# Exploring an antibody Fv against bacterial acyl carrier protein

The target is bacterial acyl carrier protein: MTIETKVRKIIAEKIPGIDVEDVVPQASLIEDLGADSLTIVELIMSMEEVFEIEIDDDQAEKLSTVQDIYDFIASKS

The starting Fv, with heavy (HC) and light (LC) chains each numbered sequentially: VH: QVQLVQSGAEVKKPGASVKVSCKAFGYDDDDHRIHWVRQAPGQGLEWVGWISPDDGETNYAQKFQGRVTMTRDTSISTAYMELSRLRSDDTAVYYCARKDADDPDLAIWGQGTMVTVSS VL: DIQMTQSPSSVSASVGDRVTIACRASESFYDWANWYQQRPGKAPQLLIYANDNLQSGVPSRFSGSGSGTDFTLTINSLQPEDFATYYCQQEAFRSITFGGGTKLEIK

Computed backbone of the complex, before any changes:
């Protein structure tokens, strides 16, 4: 399973009411996918666990789109 | 691998409706959205909309709002597209398509259904 | 809504030629483009996804690139089976847009 596939599944699991097929690279986590602040925290924690990485607050603030998440995780491998 | 098989060609008069079916075969068991894409003779591809088979949610291109209705019957793995108030410029081949299991793009296409609207 | 403009609308080329097809999006929101090949009388087939990823079974003479609003498909050393129509495509949130198509004809 690719990084992108894992990320899409995590996002679809954590954000209520969206389908994995909604999770396109350019989708805004908040504006398109409807994540609230609690959901963003849960996404960050899930990604830290699944990918065995650390994402500090400054880095988390830069993760606005699905593509930002792909790029960040790729930078850590 | 999933295959999509569509209903046969239709000839309709202006003002009528047409309902095209798209039946899925094969094991994938994911409830991927079924997209509908049409192509008028000699023209390009035009996205019509999609339906989610699991909950029936739909999203239609603005051009088709009010004239298209997409439905599904999950018991026979079949999606439907109905286009009403047909006019001659609705003459086209209508394709259904979906994503493959882990592929983010439309990798699986039906064979197409020719719909001809003529007086 | 995103508009996708392809150029040229048609091109004549010979076997062995290199051909480049361009696609331009009206906005830079979507940094990826997909490419489809359609042979006469057949359904479209996914060729390249996310700019430069070849679909399984697609020959390496096909390549794609691009970012922002400008995307290209390149076919190196054309073969007889490559004479077809090519469409670019972007997926927006919950919607899809295709380019107008580029017909590749034998000279």
């Amino acid at each position: 399973m690719t990084i992108e596939t894992k990320v899409r599944k995590i996002i679809a699991e954590k954000i209520p009411g969206i389908d994995v097929e909604d999770v396109v690279p350019q989708a805004s986590l908040i504006e398109d996918l409807g994540a609230d602040s609690l959901t963003i925290v849960e996404l960050i924690m899930s990604m830290e666990e699944v990918f065995e990485i650390e994402i500090d607050d400054d880095q988390a603030e830069k993760l606005s789109t699905v593509q930002d998440i792909y790029d960040f995780i790729a930078s850590k491998s | 691998q999933v295959q999509l098989v569509q209903s046969g060609a239709e000839v309709k008069k202006p003002g009528a409706s047409v309902k095209v079916s798209c039946k899925a075969f094969g094991y994938d068991d994911d409830d991927h959205r079924i997209h509908w894409v049409r192509q008028a003779p000699g023209q390009g591809l035009e996205w019509v909309g999609w339906i989610s088979p699991d909950d029936g949610e739909t999203n239609y291109a603005q051009k088709f709002q009010g004239r298209v209705t997409m439905t599904r019957d999950t018991s026979i793995s079949t999606a439907y597209m109905e286009l009403s108030r047909l006019r001659s410029d609705d003459t086209a081949v209508y394709y259904c398509a979906r994503k493959d299991a882990d592929d983010p793009d439309l990798a699986i296409w039906g064979q197409g259904t020719m719909v001809t609207v003529s007086s | 809504d995103i508009q996708m403009t392809q150029s040229p609308s048609s091109v004549s080329a010979s076997v062995g030629d290199r051909v480049t097809i361009a696609c331009r999006a009206s906005e830079s929101f979507y940094d990826w483009a997909n490419w489809y090949q359609q042979r006469p009388g057949k359904a479209p087939q996914l060729l390249i996804y996310a700019n430069d990823n070849l679909q399984s079974g697609v020959p390496s003479r096909f390549s794609g690139s691009g970012s922002g609003t400008d995307f290209t498909l390149t076919i190196n050393s054309l073969q007889p089976e490559d004479f077809a129509t090519y469409y670019c495509q972007q997926e927006a949130f919950r919607s899809i847009t295709f380019g107008g198509g580029t017909k590749l004809e034998i000279k």

All structures and binding outcomes here are computed predictions, not assay results.

## Mutant 1

Should we expect LC Y30L, W32Y and R94F to change binding? Yes, the prediction is far worse. In the template (the best design so far), LC Tyr30 rests against target Gln26, LC Trp32 against target Pro25, and LC Arg94 forms a salt bridge with target Asp22. The mutant has no reliable pose, so lost charge pairing is only one possible cause.

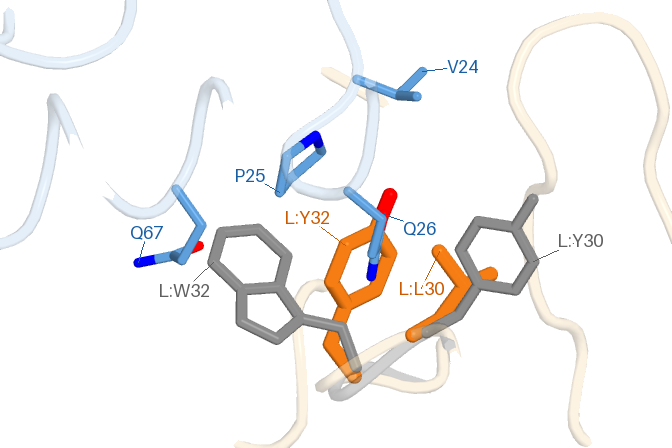
LC W32Y and Y30L are overlaid on the template's pose, old side chains gray and new orange, with target Pro25 and Gln26 in blue. Throughout, dashed lines are the polar contacts of just the one model drawn; the description keeps to bonds found in a majority of the models.

## Mutant 2

Will HC R33H and K99N with LC R94Y strengthen binding? No, predicted binding is far weaker. The replacements strip positive charges from around target Glu21 and Asp22, probably leaving this acidic pair without partners. No dependable pose emerges.

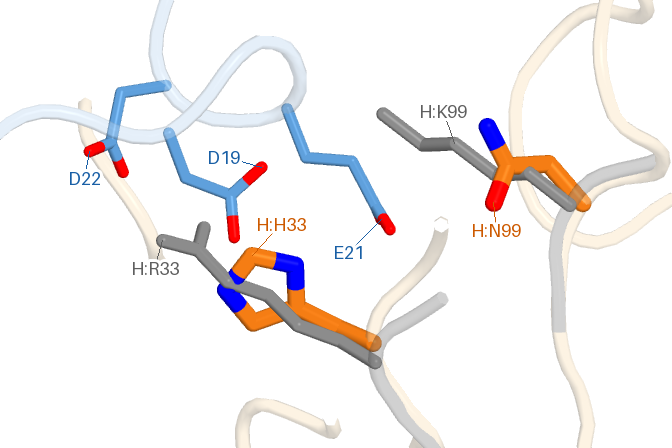
HC R33H and K99N are overlaid on the template's pose near target Asp19, Glu21 and Asp22.

## Mutant 3

The verdict on HC S52Y with LC Y30I? Detrimental, as modelled. HC Ser52 only grazes target Asp19, but tyrosine could crowd that spot, while LC Y30I removes the ring beside target Gln26. An uncertain pose leaves the cause open.

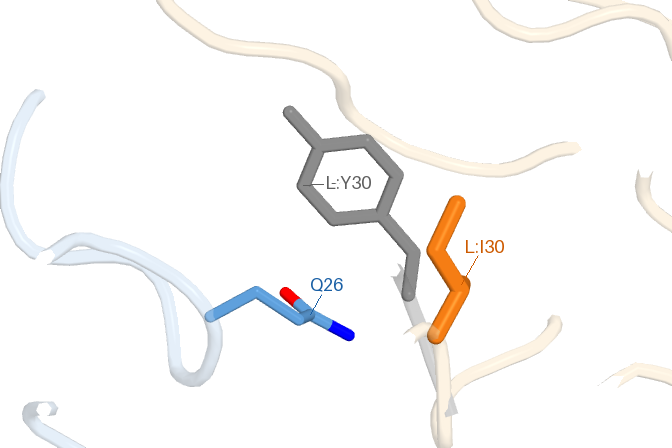
LC Y30I is overlaid on the template's pose beside target Gln26.

## Mutant 4

Do LC Y30W, D31E and F93N leave binding intact? No, it is predicted to worsen. The first two enlarge side chains near target Gln26, and the third removes a ring lying against target Asp22, Asp32 and Leu33. The mutant cannot be placed reliably, so its contacts offer no explanation.

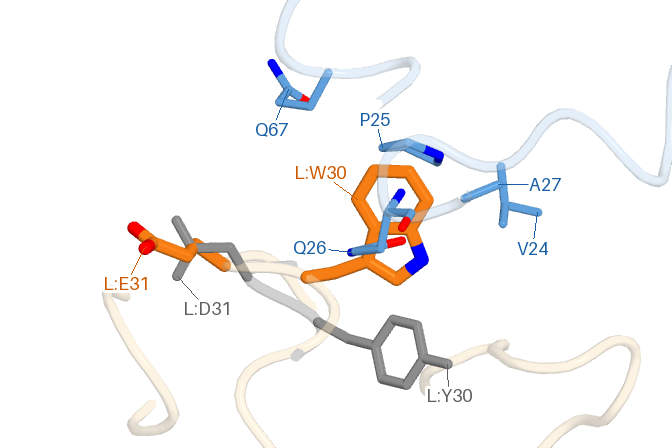
LC Y30W and D31E are overlaid on the template's pose near target Gln26 and Gln67.

## Mutant 5

Will HC K99L with LC R94S tighten the grip? No, the expected grip is much weaker, with no trustworthy pose. HC Lys99 meets target Glu21 and LC Arg94 pairs with target Asp22, so neutral replacements plausibly suit these carboxylates poorly.

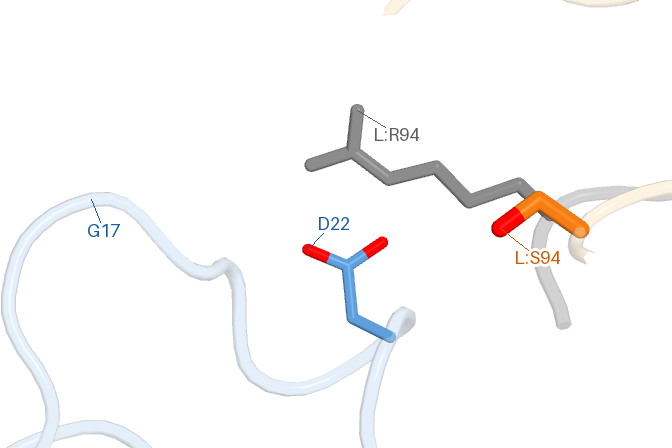
LC R94S is overlaid on the template's pose near target Gly17 and Asp22.

## Mutant 6

The verdict on HC P104L with LC D31N? Beneficial in the prediction, so this becomes the template. HC Leu104 settles against target Arg8, which proline hardly reached; leucine may suit arginine's hydrocarbon stem. Neighbouring HC Asp103 gains a backbone hydrogen bond with target Arg8 and contact with Val20, though it nears the like-charged Glu21. LC Asn31 merely brushes target Gln67, as aspartate did Gln26. Neither replacement is tested alone.

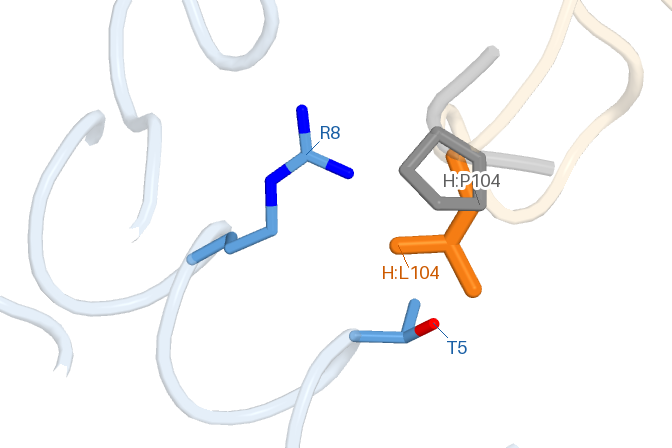
HC P104L is shown with target Thr5 and Arg8.

## Mutant 7

Should we expect LC W32F and A92Y to alter binding? Yes, for the worse, the model says. LC Trp32 spans target Glu4, Pro25 and Tyr70, whereas the smaller phenylalanine reaches Pro25 and Gln67, possibly a poorer fit. LC Tyr92, like alanine, makes little contact, and HC Asp103 loses its hydrogen bond with target Arg8.

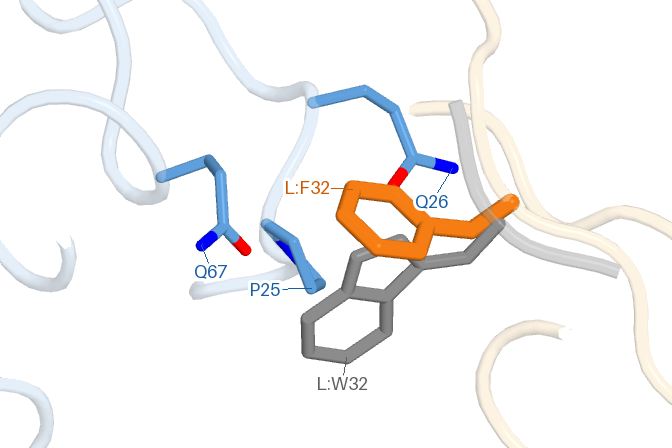
LC W32F appears near target Pro25 and Gln67, with the template overlaid on the new pose.

## Mutant 8

Will HC H32R with LC A92Y engage the target more strongly? No, less strongly, by prediction. Both sites gain contact: HC Arg32 lies against target Glu21, and LC Tyr92 hydrogen-bonds to target Asp32. Losses elsewhere may outweigh this, including HC Arg33's packing against target Asp19 and LC Trp32's against target Glu4.

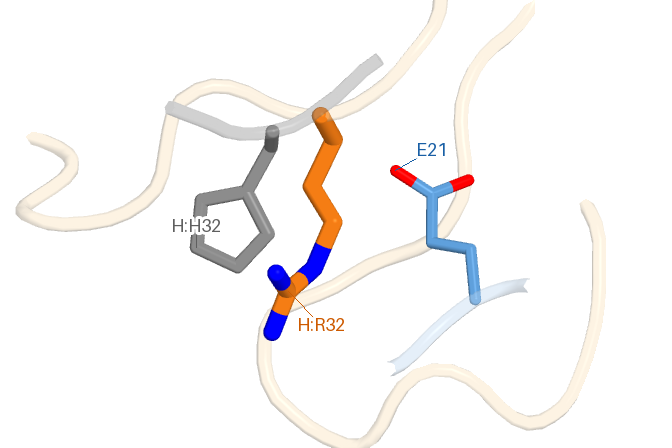
HC H32R is shown beside target Glu21.

## Mutant 9

The verdict on HC H32N with LC F93R? Strongly detrimental in the model, with no settled pose. HC His32 scarcely meets target Glu21, while LC Phe93 covers target Asp22, Asp32 and Leu33. Placing a positive charge near acids is apparently not enough.

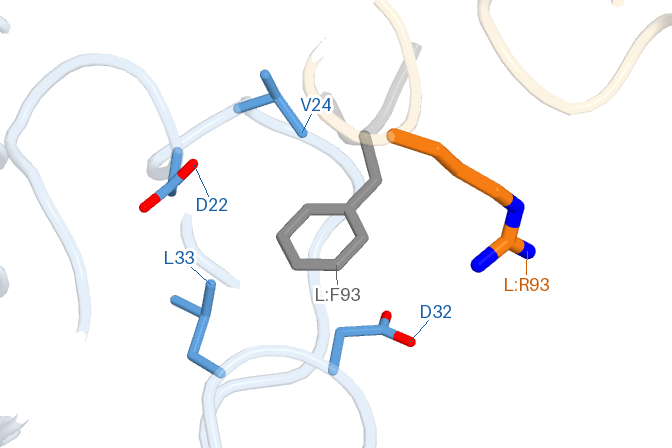
LC F93R is shown with target Asp22, Asp32 and Leu33.

## Mutant 10

Do HC D103Y and LC F93H preserve binding? No, predicted binding falls sharply. HC Tyr103 removes a like-charge pairing and lies against target Arg8, Val20 and Glu21, but lacks the old backbone hydrogen bond. LC His93 keeps none of phenylalanine's contacts. The pose shifts and LC Trp32 leaves target Glu4 and Tyr70, probably adding to the cost.

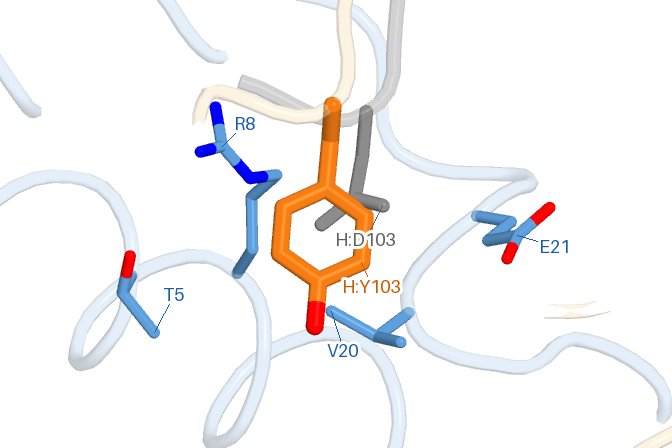
HC D103Y appears near target Arg8, Val20 and Glu21, with the template overlaid on the new pose.

## Mutant 11

Will LC F93Y and R94K strengthen binding? No, computed binding is weaker. LC Tyr93 keeps the ring's contacts and adds a hydrogen bond to target Asp32's backbone, while LC Lys94 preserves the salt bridge to target Asp22. Although HC Asp103 loses target Val20, the contacts do not readily explain the decline.

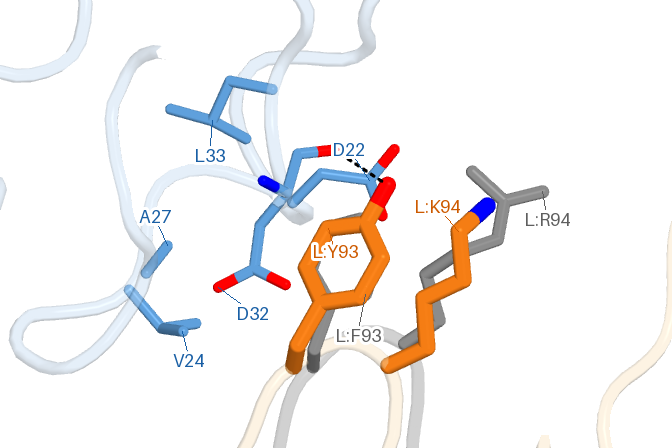
LC F93Y and R94K are shown with target Asp22, Asp32 and Leu33.

## Mutant 12

The verdict on HC D105V with LC Y30T and A92Y? Predicted to be beneficial, and all three enter the template. The replaced sites explain little: HC position 105 has no stable contact before or after, LC Thr30 gives up target Gln26, and LC Tyr92 still only skims the surface.

The benefit may be indirect. HC His32 hydrogen-bonds to target Glu21, and HC Ala101 and Leu104 engage target Lys9. HC Asp103 sheds its contacts, including the unfavourable approach to target Glu21.

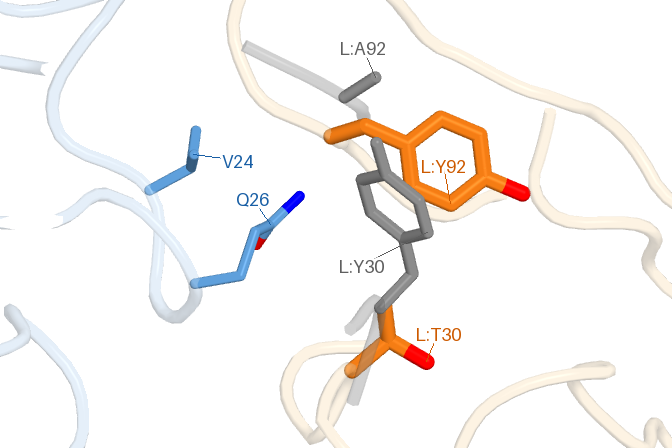
LC Y30T and A92Y are shown with target Val24 and Gln26.

## Mutant 13

Should we expect LC E91R and R94Y to change binding? Yes, the prediction is much worse, without a credible pose. In the template, LC Glu91 pairs with target Arg8 and LC Arg94 with target Asp22. Reversing one charge and deleting the other probably breaks both salt bridges.

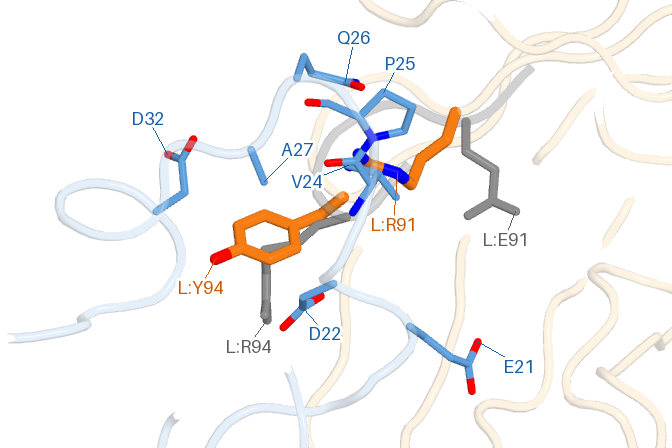
LC E91R and R94Y are overlaid on the template's pose near target Asp22 and Gln26.

## Mutant 14

Will HC R33Y and D102E with LC Y49D improve the hold? No, the modelled hold is far weaker and the pose unresolved. HC Arg33 forms salt bridges with target Asp19 and Asp22, which tyrosine cannot do. That is a likely cost, though LC Tyr49's contact with target Thr2 and HC Asp102's glancing contacts may also matter.

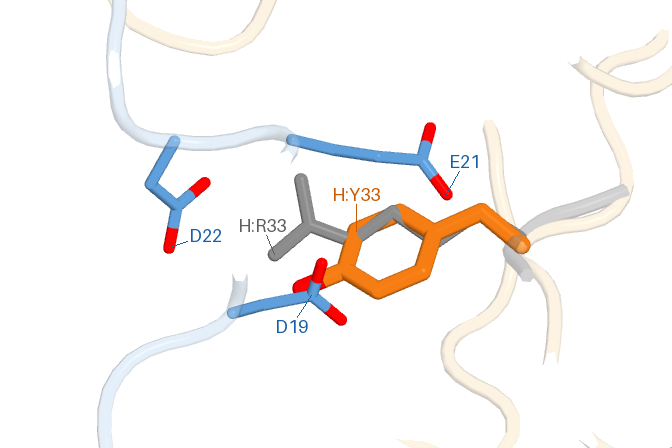
HC R33Y is overlaid on the template's pose near target Asp19, Glu21 and Asp22.

## Mutant 15

The verdict on LC F29I and W32F? Detrimental, by prediction. LC Ile29 loses target Gln26, and LC Phe32 keeps target Pro25 but trades Glu4, Arg8 and Tyr70 for Gln67. The pose shifts, and HC Lys99's salt bridge to target Glu21 disappears. Again, the smaller ring seems a poor substitute.

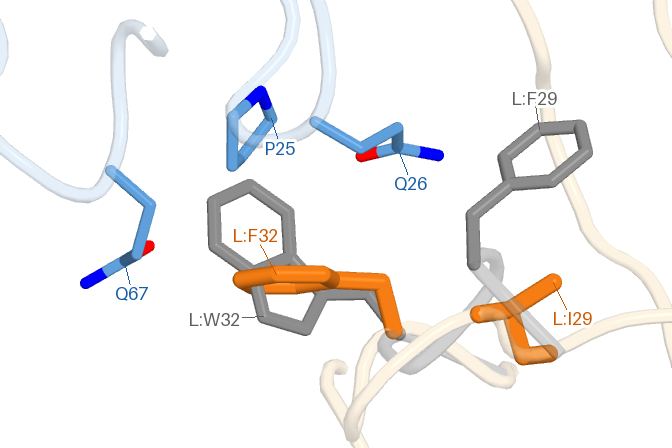
LC W32F and F29I appear near target Pro25, Gln26 and Gln67, with the template overlaid on the new pose.

## Mutant 16

Do LC F29I and F93T leave binding intact, or change it? They change it for the better in the model, and both join the template. LC Ile29 again releases target Gln26, while LC position 93 moves from target Asp22 and Asp32 to Gln26.

In the shifted pose, LC Tyr92 meets target Pro25 and forms a backbone-to-backbone hydrogen bond with Gln26, and LC Thr30 hydrogen-bonds to target Gln67. These gains plausibly outweigh lost HC interactions with target Glu21 and Lys9.

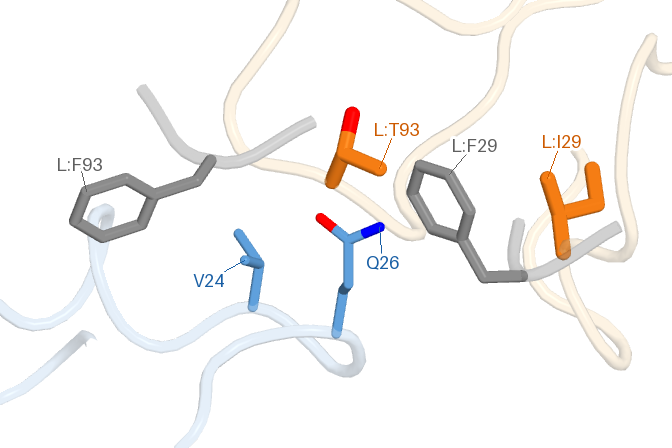
LC F93T and F29I appear near target Val24 and Gln26, with the template overlaid on the new pose.

## Mutant 17

Will HC R33Y with LC W32M engage the target more strongly? No, far less strongly, as predicted, and no convincing pose emerges. Tyrosine cannot reproduce HC Arg33's salt bridges. Methionine lacks LC Trp32's broad ring and its hydrogen-bond donor for target Gln67. Either loss could be responsible.

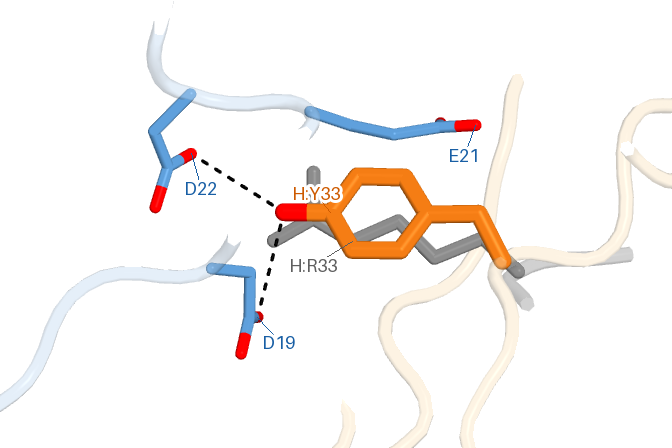
HC R33Y is shown with target Asp19, Glu21 and Asp22.

## What this target wants

Mutant 16 is the best design, predicted to be far better than the start. It carries HC P104L and D105V, plus LC F29I, Y30T, D31N, A92Y and F93T.

Its sequence is: VH: QVQLVQSGAEVKKPGASVKVSCKAFGYDDDDHRIHWVRQAPGQGLEWVGWISPDDGETNYAQKFQGRVTMTRDTSISTAYMELSRLRSDDTAVYYCARKDADDLVLAIWGQGTMVTVSS VL: DIQMTQSPSSVSASVGDRVTIACRASESITNWANWYQQRPGKAPQLLIYANDNLQSGVPSRFSGSGSGTDFTLTINSLQPEDFATYYCQQEYTRSITFGGGTKLEIK

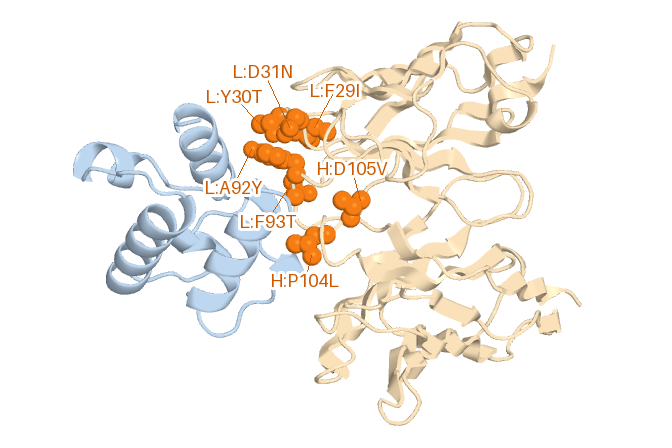
The final complex shows the target in pale blue and the binder in pale orange, with changed side chains as orange spheres.

The predictions favour positive charge facing the target's acidic Asp19, Glu21 and Asp22. HC Arg33 reaches all three, while HC Lys99 and a hydrogen bond from HC His35 add contact with target Glu21. LC Arg94 also looks worth keeping: it is not among the final contacts, but every mutant replacing it does worse, even with lysine.

They also favour a large aromatic, LC Trp32, across target Glu4, Pro25 and Tyr70, and an aliphatic HC Leu104 against target Thr5, Arg8 and Val20. Small, polar LC Thr30 and Thr93 meet target Gln67 and Gln26 respectively, and LC Tyr92 supplies packing and a backbone hydrogen bond at the target's Pro25–Gln26 loop.

The predictions argue against neutralising those positive residues, shrinking LC Trp32, or trusting a new local contact while others disappear. Because replacements always come in groups, these preferences remain inferences. LC A92Y and F29I each appear in both losing and winning mutants, so a replacement is best judged together with its companions.